Researcher: The target is the phosphohydrolase-associated domain-containing protein from Dehalococcoidia, and the binder is a nanobody.

Target sequence: MSPETREAANALRQFLFERVYNIAREEAERAREVVRLLYQYLIGHDEALPTEYKLRDESVARRVVDYIAGMTDNYAQGMAERIITSQHERKARI

Starting nanobody: QVQLVESGGGSVQAGGSLRLSCAASGYTVVPINIGWFRQAPGKEREGVAALRTSSGKLYYADSVKGRFTVSLDNAKNTVYLQMNSLKPEDTALYYCAAALLFRGSFDNEDYYDYWGQGTQVTVSA

Co-folded model of the target and the binder:
Amino acid sequence: MSPETREAANALRQFLFERVYNIAREEAERAREVVRLLYQYLIGHDEALPTEYKLRDESVARRVVDYIAGMTDNYAQGMAERIITSQHERKARI
Amino acid sequence: QVQLVESGGGSVQAGGSLRLSCAASGYTVVPINIGWFRQAPGKEREGVAALRTSSGKLYYADSVKGRFTVSLDNAKNTVYLQMNSLKPEDTALYYCAAALLFRGSFDNEDYYDYWGQGTQVTVSA
Repeated sequence: MSPETREAANALRQFLFERVYNIAREEAERAREVVRLLYQYLIGHDEALPTEYKLRDESVARRVVDYIAGMTDNYAQGMAERIITSQHERKARI
Repeated sequence: QVQLVESGGGSVQAGGSLRLSCAASGYTVVPINIGWFRQAPGKEREGVAALRTSSGKLYYADSVKGRFTVSLDNAKNTVYLQMNSLKPEDTALYYCAAALLFRGSFDNEDYYDYWGQGTQVTVSA
């Protein structure tokens, strides 16, 4: 492998590593923000919990945390968007 | 529900300073992203500065870097825009905006859920 080819491969490798690292950090930050939103909402709206979580002999905070912990990422994101929509009292507009 | 109220606008000569305030109230979920936008007459509204409150990440448009500073006072639920070395080109109606989630950029107005009424800033030559 020529020196020029090795140098290009190293530069590409470093570029790809930095890009993947930054994407992973951003995705983690967004995930934490979604969880924070869900907690803030549900702690004041425990009627939104599934029945099995409402009936537990635990604090509201614990029941909310357990419910959120069982969510898939897609479910959590979808619920967060529904909460945002309901807080606006806004209907979809073009 | 969420209400944003801007204040601190006014008239100033070029080179002067103004401090805008955005007081937020009425929310169950604390906004994650708070930003300032401006619209000059005959122009499209543009992002000026923003803060992602969960991480402390900041955004400034190139035209205001080094002159404007955004900050948050958690005790008062108030975001400030300190505007120094003002230019006639900074003349605009300034809006505060808030988002409950960060959706990938600071300057896309479609990513903000709540808006204030705007406060006028006029900079004389």

Every structure and every verdict here is a prediction model's reading of the interface, not a laboratory measurement. The first variant carries V29→T in CDR1 and R52→K in CDR2. How does it compare with the starting design?

Modeller: It is predicted to bind far worse, so the starting design remains the incumbent. Numbering simply counts along each chain. In the incumbent, V29 rests against the target's L37, Q40 and Y41, while R52 forms salt bridges with its E26, E29 and E33. The variant has no reliably modelled pose, so its new contacts can't be read. Threonine is more polar than valine, which may suit the L37 side less well, but the two mutations can't be separated.

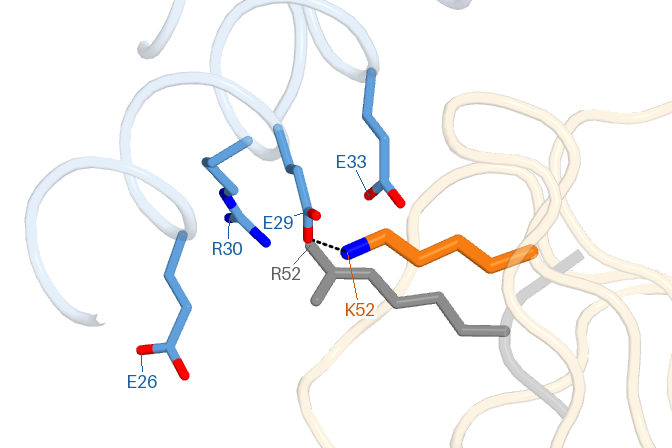
Close-up of R52→K, with the old side chain in gray, the new one in orange and the target's E26, E29, R30 and E33 in blue. Here and below, any dashes link polar atoms that lie close in one sampled model; a bond that most other predictions lack is treated as absent in the text.

Researcher: Next, K57→E in CDR2 with Y114→L in CDR3. What happens?

Modeller: This pair is strongly disfavored by the calculation, and the incumbent stays. K57 makes salt bridges with the target's E26 and E29, and Y114 lies against its H88. The model doesn't settle on a trustworthy position for the variant. A likely contributor is charge: E57 would put an acid where the target is already acidic. How much Y114→L adds is unknown.

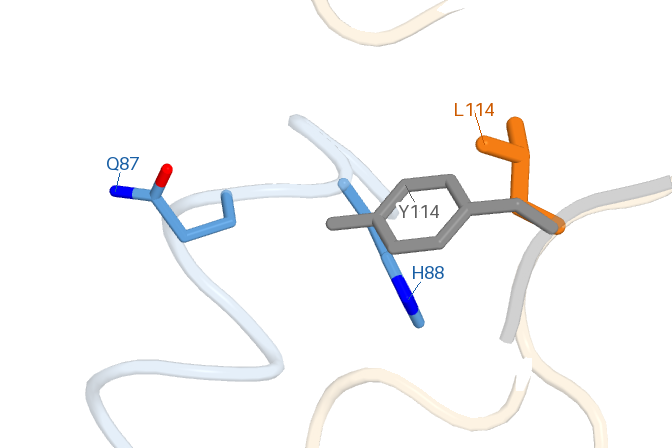
Close-up of Y114→L, with the variant laid onto the earlier design's pose and the target's Q87 and H88 drawn.

Researcher: Now two mutations in CDR1, V29→I and I32→V. Better or worse?

Modeller: The variant ranks higher and becomes the incumbent, carrying I29 and V32 forward. I29 keeps its packing on the target's L37 but loses Q40 and Y41. V32 still touches E33 but no longer R36. Elsewhere, the binder's S54 gains a hydrogen bond to E29, while Y114 loses H88. With contacts both won and lost, the list doesn't explain the gain or say which mutation matters more.

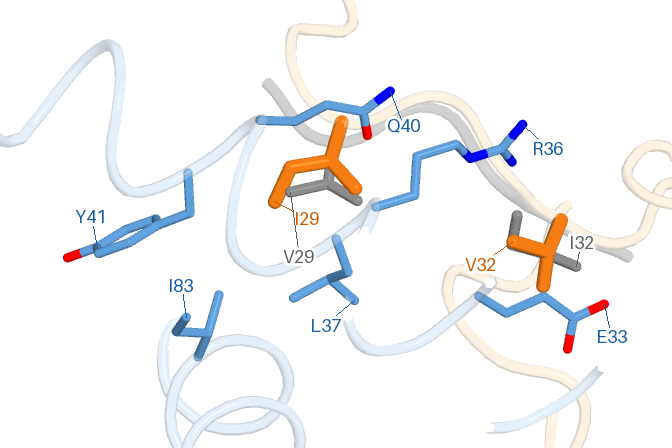
Close-up of V29→I and I32→V, with the target's E33, R36, L37, Q40, Y41 and I83 drawn.

Researcher: Starting from that, V30→I, N33→L and I34→V, all in CDR1?

Modeller: Together they are expected to help, so all three are kept in the new incumbent. Residue 30 holds its backbone hydrogen bond to the target's Q40 and its packing there, though I30 gives up V30's contact with R36. Positions 33 and 34 have no steady target contact before or after. The contacts therefore don't account for the improvement. An effect on the loop itself is possible, but nothing here shows it.

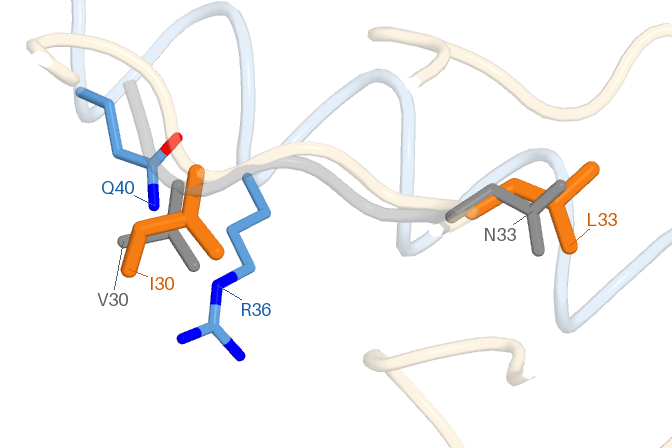
Close-up of V30→I and N33→L, with the target's R36 and Q40 drawn.

Researcher: What about R52→Y in CDR2, with R103→G and G104→K in CDR3?

Modeller: This variant is expected to be a much weaker binder, and the incumbent is unchanged. R52's salt bridges with the target's E26, E29 and E33 give way to a hydrogen bond and packing from Y52 on E33 alone. R103 had a salt bridge with E81; G103 merely brushes R30. K104 finds no steady partner. S54 also loses E33, and S55 loses E29. The likely cost is the loss of two positive charges that faced acids, though the three mutations came together.

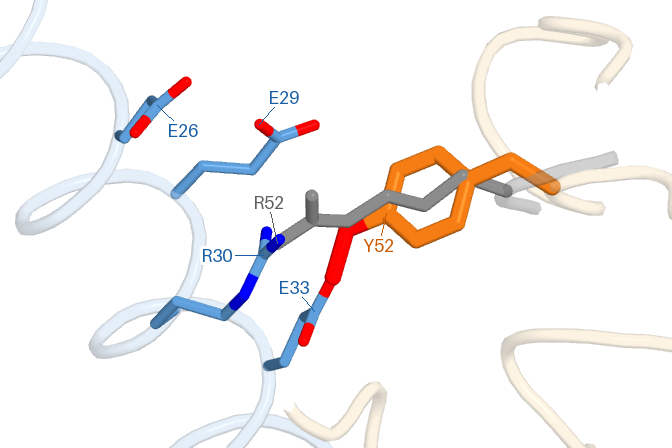
Close-up of R52→Y, with the target's E26, E29, R30 and E33 drawn.

Researcher: Then I29→G in CDR1 and L100→K in CDR3?

Modeller: The calculation ranks it far lower, so I29 and L100 remain. In the incumbent, I29 packs on the target's L37 and Q87, and L100 on its I84. The variant's placement is too uncertain to show what replaces them. Glycine has no side chain to fill the space, and lysine brings a charge to a greasy contact. Either could plausibly hurt.

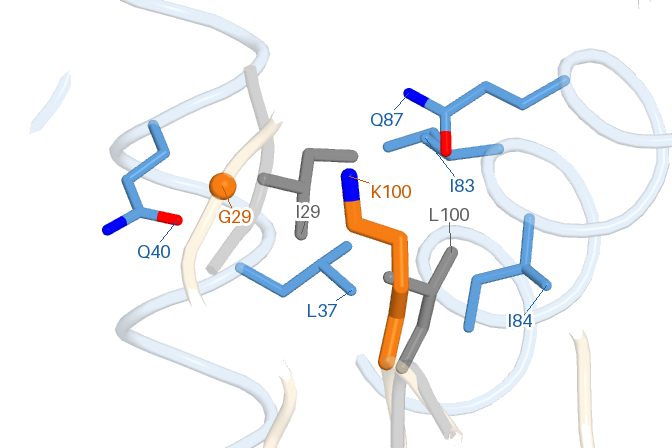
Close-up of L100→K and I29→G, with the target's L37, Q40, I83, I84 and Q87 drawn.

Researcher: Three in CDR3 next: L101→K, R103→K and Y114→I.

Modeller: They are predicted to bind far worse as a set, and none is kept. L101 sits among the target's E33, V34, L37 and I84, R103 pairs with E81, and Y114 only grazes Q87 and K91. No dependable pose emerges for the variant. The most suspect change is a charged lysine replacing L101 beside V34, L37 and I84, but that is an inference from a triple mutant.

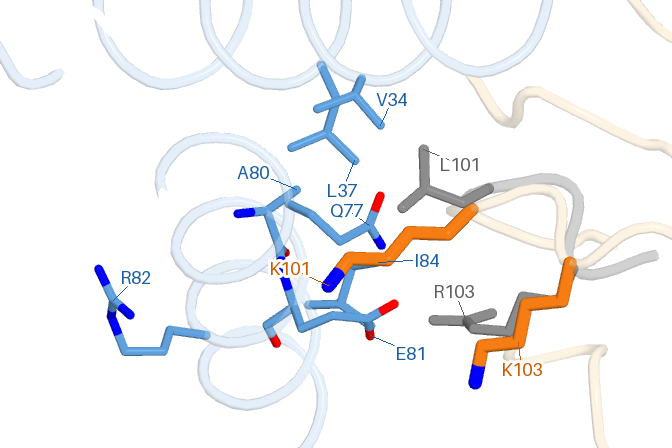
Close-up of L101→K and R103→K, with the variant laid onto the earlier design's pose and the target's V34, L37, Q77, A80, E81, R82 and I84 drawn.

Researcher: And if the same loop takes L101→Y, R103→V and G104→E?

Modeller: That too is heavily disfavored by the calculation, leaving the incumbent in place. At stake are L101's packing on the target's E33, V34, L37 and I84, and R103's salt bridge with E81; G104 has only a glancing contact with R30. Again the modelled pose can't be trusted. Valine can't carry the charge that R103 offers E81, which is one probable loss. Tyrosine's larger, more polar side chain may be another.

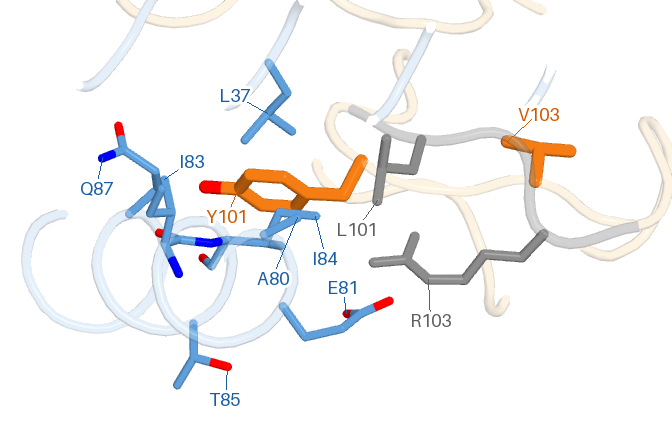
Close-up of L101→Y and R103→V, with the variant laid onto the earlier design's pose and the target's L37, A80, E81, I83, I84, T85 and Q87 drawn.

Researcher: Back to the other loops: V32→T in CDR1 and T53→R in CDR2.

Modeller: This variant is expected to be a stronger binder, and T32 and R53 join the incumbent. T32 keeps V32's packing on the target's E33, and position 53 has no steady contact either way. The visible gains are nearby: I29 now reaches Y41, S54 packs on E29, and S55 adds a backbone hydrogen bond to E29. R52 also no longer sits close to the like-charged R30. These shifts fit the better rank, but don't show which mutation brings it.

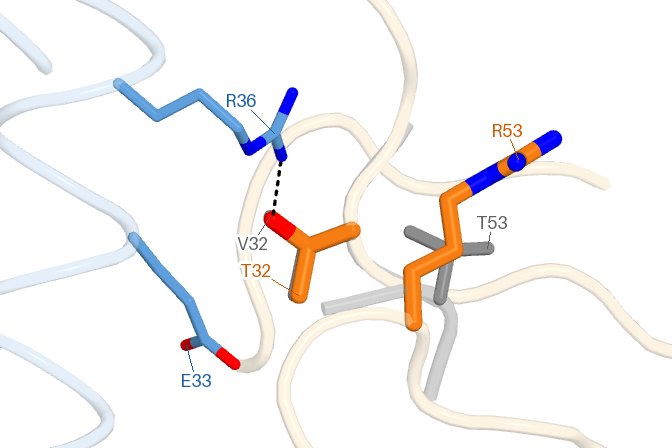
Close-up of V32→T and T53→R, with the target's E33 and R36 drawn.

Researcher: How does that design take R52→H, L101→H and F102→Y?

Modeller: Badly: it ranks far lower, and the incumbent holds. R52 carries the salt bridges to the target's E26, E29 and E33, L101 packs on E33, V34, L37 and I84, and F102's backbone bonds to R30. The variant's own contacts are unreadable for lack of a confident model. Histidine is a less dependable positive charge than arginine and more polar than leucine, so it may suit neither place.

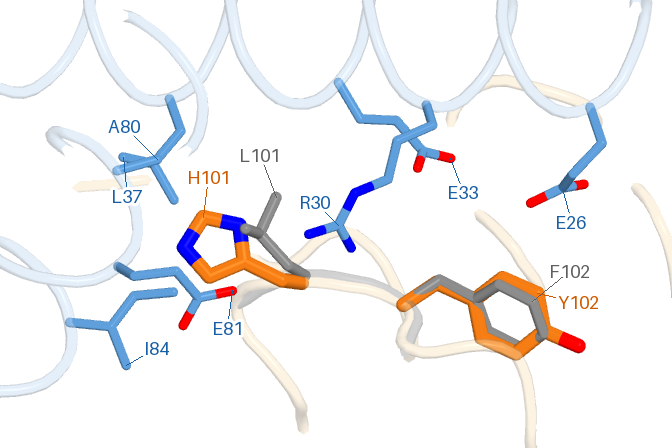
Close-up of L101→H and F102→Y, with the variant laid onto the earlier design's pose and the target's E26, R30, E33, L37, A80, E81 and I84 drawn.

Researcher: A pair within CDR2, then: R52→Q and S55→N.

Modeller: It is predicted to bind worse, a plain drop, so neither is adopted. Q52 keeps a hydrogen bond to the target's E33 but has no charge for salt bridges with E26, E29 and E33. N55 still bonds to E29 and packs on it, yet loses the backbone hydrogen bond, and S54 lets go of E29. Losing the positive charge is the likeliest cost, though N55 could share the blame.

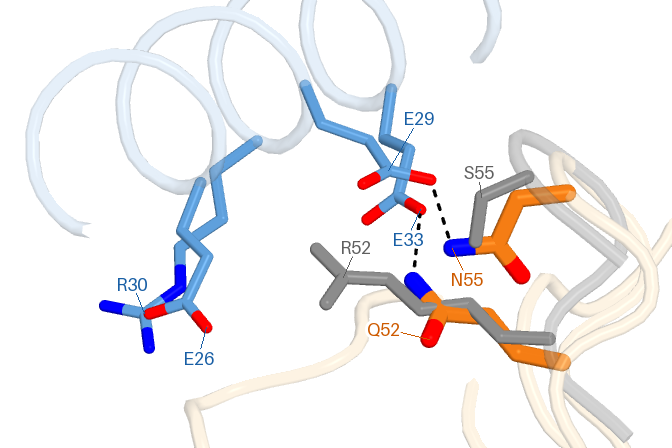
Close-up of R52→Q and S55→N, with the target's E26, E29, R30 and E33 drawn.

Researcher: What if I29→F in CDR1 is combined with D113→N in CDR3?

Modeller: The pair is expected to hurt, and the incumbent keeps I29 and D113. F29 touches more of the target than I29 did, adding Q40, I83 and Q87 to L37 and Y41. Meanwhile I30 loses its packing on Q40. D113 had bonded to H88 and, through its backbone, to K91; N113 instead bonds to the backbone of I84. More contact at 29 doesn't rescue the variant, and losing an acid near K91 may count against it.

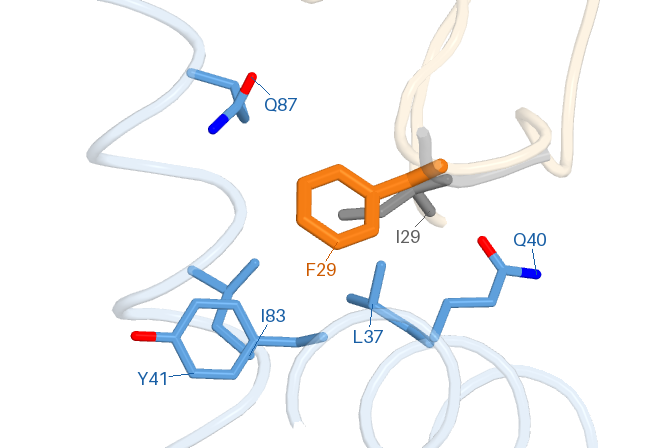
Close-up of I29→F, with the target's L37, Q40, Y41, I83 and Q87 drawn.

Researcher: Next comes S54→T in CDR2, with F102→H and D113→R in CDR3.

Modeller: A far weaker binder is expected, and the incumbent stands. S54 bonds to and packs on both E29 and E33 of the target; T54 keeps E33, turns to R36 and loses E29. S55's backbone bond to E29 goes too. H102 just skims R30 without F102's backbone bond, and R113 retains only packing on H88. A positive charge near K91 is a plausible problem, but so are the other losses.

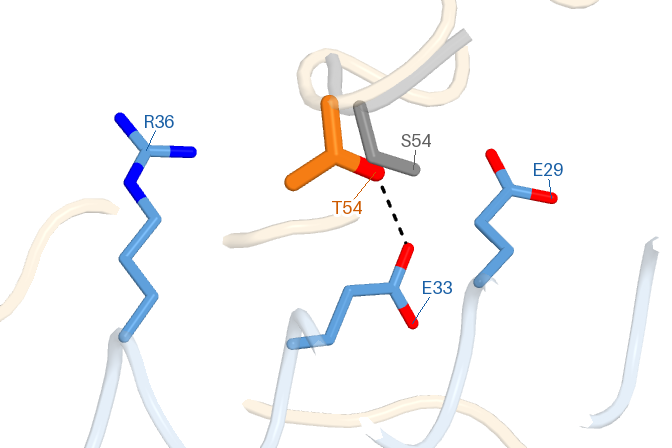
Close-up of S54→T, with the target's E29, E33 and R36 drawn.

Researcher: Does S54→T fare differently alongside P31→L in CDR1 and R103→K in CDR3?

Modeller: No, this variant also ranks far lower and is set aside. T54 again trades the target's E29 for R36 while keeping E33, and S55 again loses its backbone bond to E29. P31 barely met R36, and L31 has no steady contact. K103 is still positive, yet it only brushes R30 instead of pairing with E81. L100 gains Q87, which evidently doesn't compensate. The lost E81 salt bridge is a likely part of the cost.

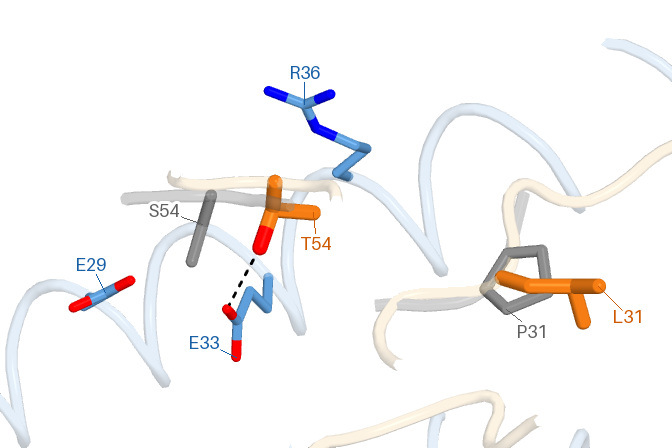
Close-up of S54→T and P31→L, with the target's E29, E33 and R36 drawn.

Researcher: Now R52→A in CDR2, plus L101→V and F102→R in CDR3.

Modeller: The calculation strongly disfavors it, so the incumbent is unchanged. A52 has no steady contact, ending the salt bridges with the target's E26, E29 and E33. R102 does build new salt bridges with E29 and E33, but V101 keeps only E33 and L37, losing V34 and I84. S54 and S55 also lose bonds to E29. An arginine at 102 apparently can't make up for these losses; valine's smaller size may explain the thinner packing.

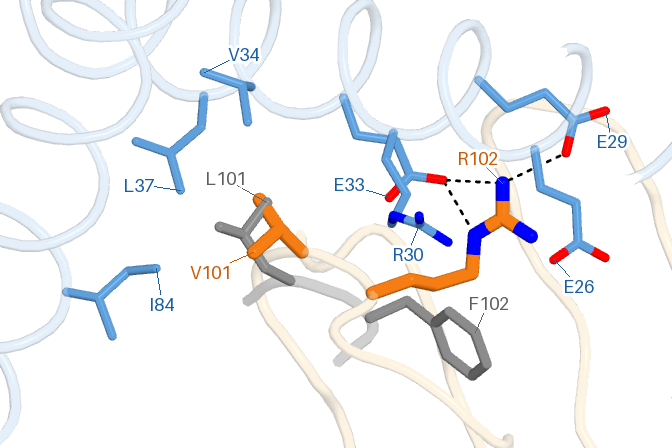
Close-up of L101→V and F102→R, with the target's E26, E29, R30, E33, V34, L37 and I84 drawn.

Researcher: And I30→L in CDR1 with L100→N in CDR3?

Modeller: This one is predicted to bind worse, and both original residues stay. L30 keeps the backbone bond to the target's Q40 but loses the one to R36 and the packing on Q40. N100 still packs on I84, though its polar side chain probably suits that greasy neighbor less well. The share of each mutation is unresolved.

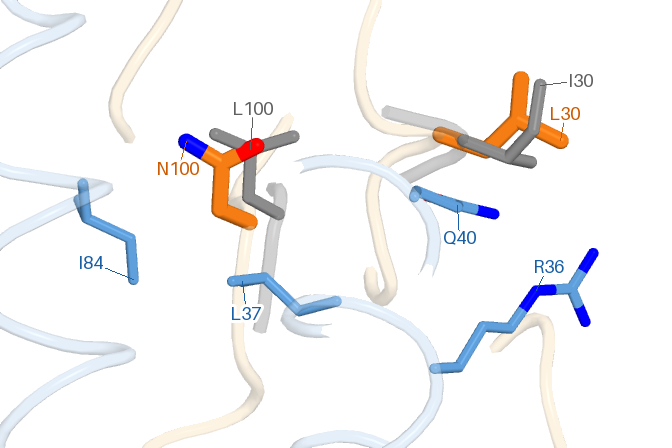
Close-up of L100→N and I30→L, with the target's R36, L37, Q40 and I84 drawn.

Researcher: What of I30→V in CDR1, S55→I in CDR2 and D113→K in CDR3?

Modeller: The variant ranks lower, so none is carried forward. V30 matches I30's contacts. I55 packs on the target's E29 but loses both hydrogen bonds to it, and R52 loses E29 while again sitting close to R30. K113 moves to Q87, abandoning H88 and K91. Isoleucine's inability to hydrogen-bond through its side chain is a likely cost, with the charge swap at 113 another candidate.

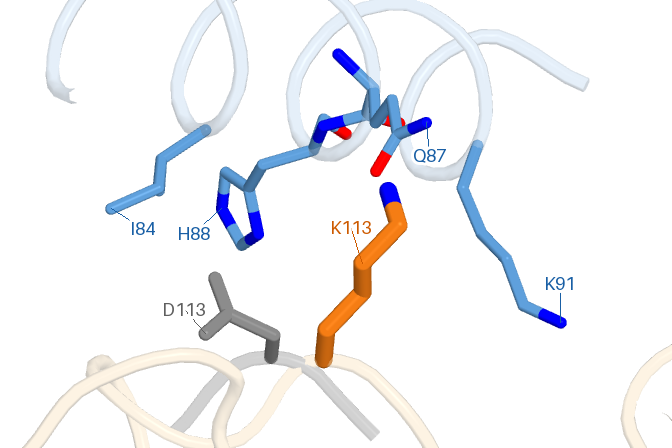
Close-up of D113→K, with the target's I84, Q87, H88 and K91 drawn.

Researcher: Which design ends up on top, and what does it teach?

Modeller: The overall best is the incumbent formed by V32→T and T53→R. It differs from the start by V29→I, V30→I, I32→T, N33→L, I34→V and T53→R, and is predicted to bind far better, with moderate confidence in the interface.

Final nanobody: QVQLVESGGGSVQAGGSLRLSCAASGYTIIPTLVGWFRQAPGKEREGVAALRRSSGKLYYADSVKGRFTVSLDNAKNTVYLQMNSLKPEDTALYYCAAALLFRGSFDNEDYYDYWGQGTQVTVSA

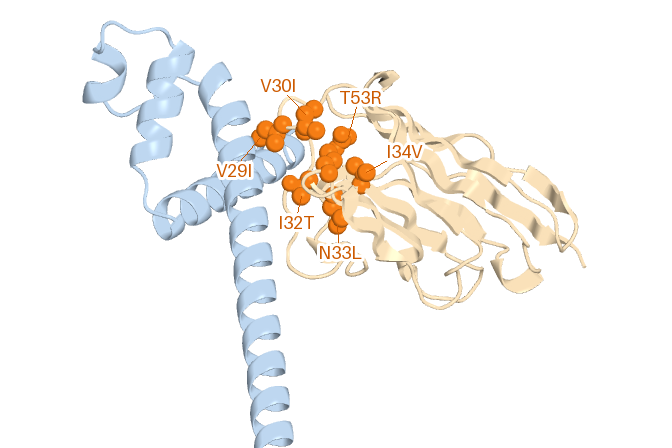
The whole final complex, with the target in pale blue, the binder in pale orange and the side chains that differ from the start as orange spheres.

Researcher: So what does this target want from a binder?

Modeller: The predictions favor a nanobody that answers the target's acids with positive charge and its greasy patch with greasy side chains. Arginine at 52 faces E26, E29 and E33; lysine, tyrosine, histidine, glutamine and alanine there all came in lower-ranked variants. Arginine at 103 pairs with E81, and even lysine didn't keep that bridge where the pose could be read. An acid at 57 is best avoided.

Leucine at 101 fits V34, L37 and I84, and leucine at 100 meets I84; charged or polar replacements ranked lower. At 29, isoleucine looks better suited than threonine, glycine or the larger phenylalanine. Isoleucine at 30 and threonine at 32 belong to the best design, though their separate value is unproven. Small serines at 54 and 55 hold E29, and 54 also holds E33, so bulkier substitutes are a risk. Aspartate at 113 suits H88 and K91, where a positive charge is a doubtful choice.

Nearly all these mutations were tried in company, so each preference is a lead to test singly, not a settled rule.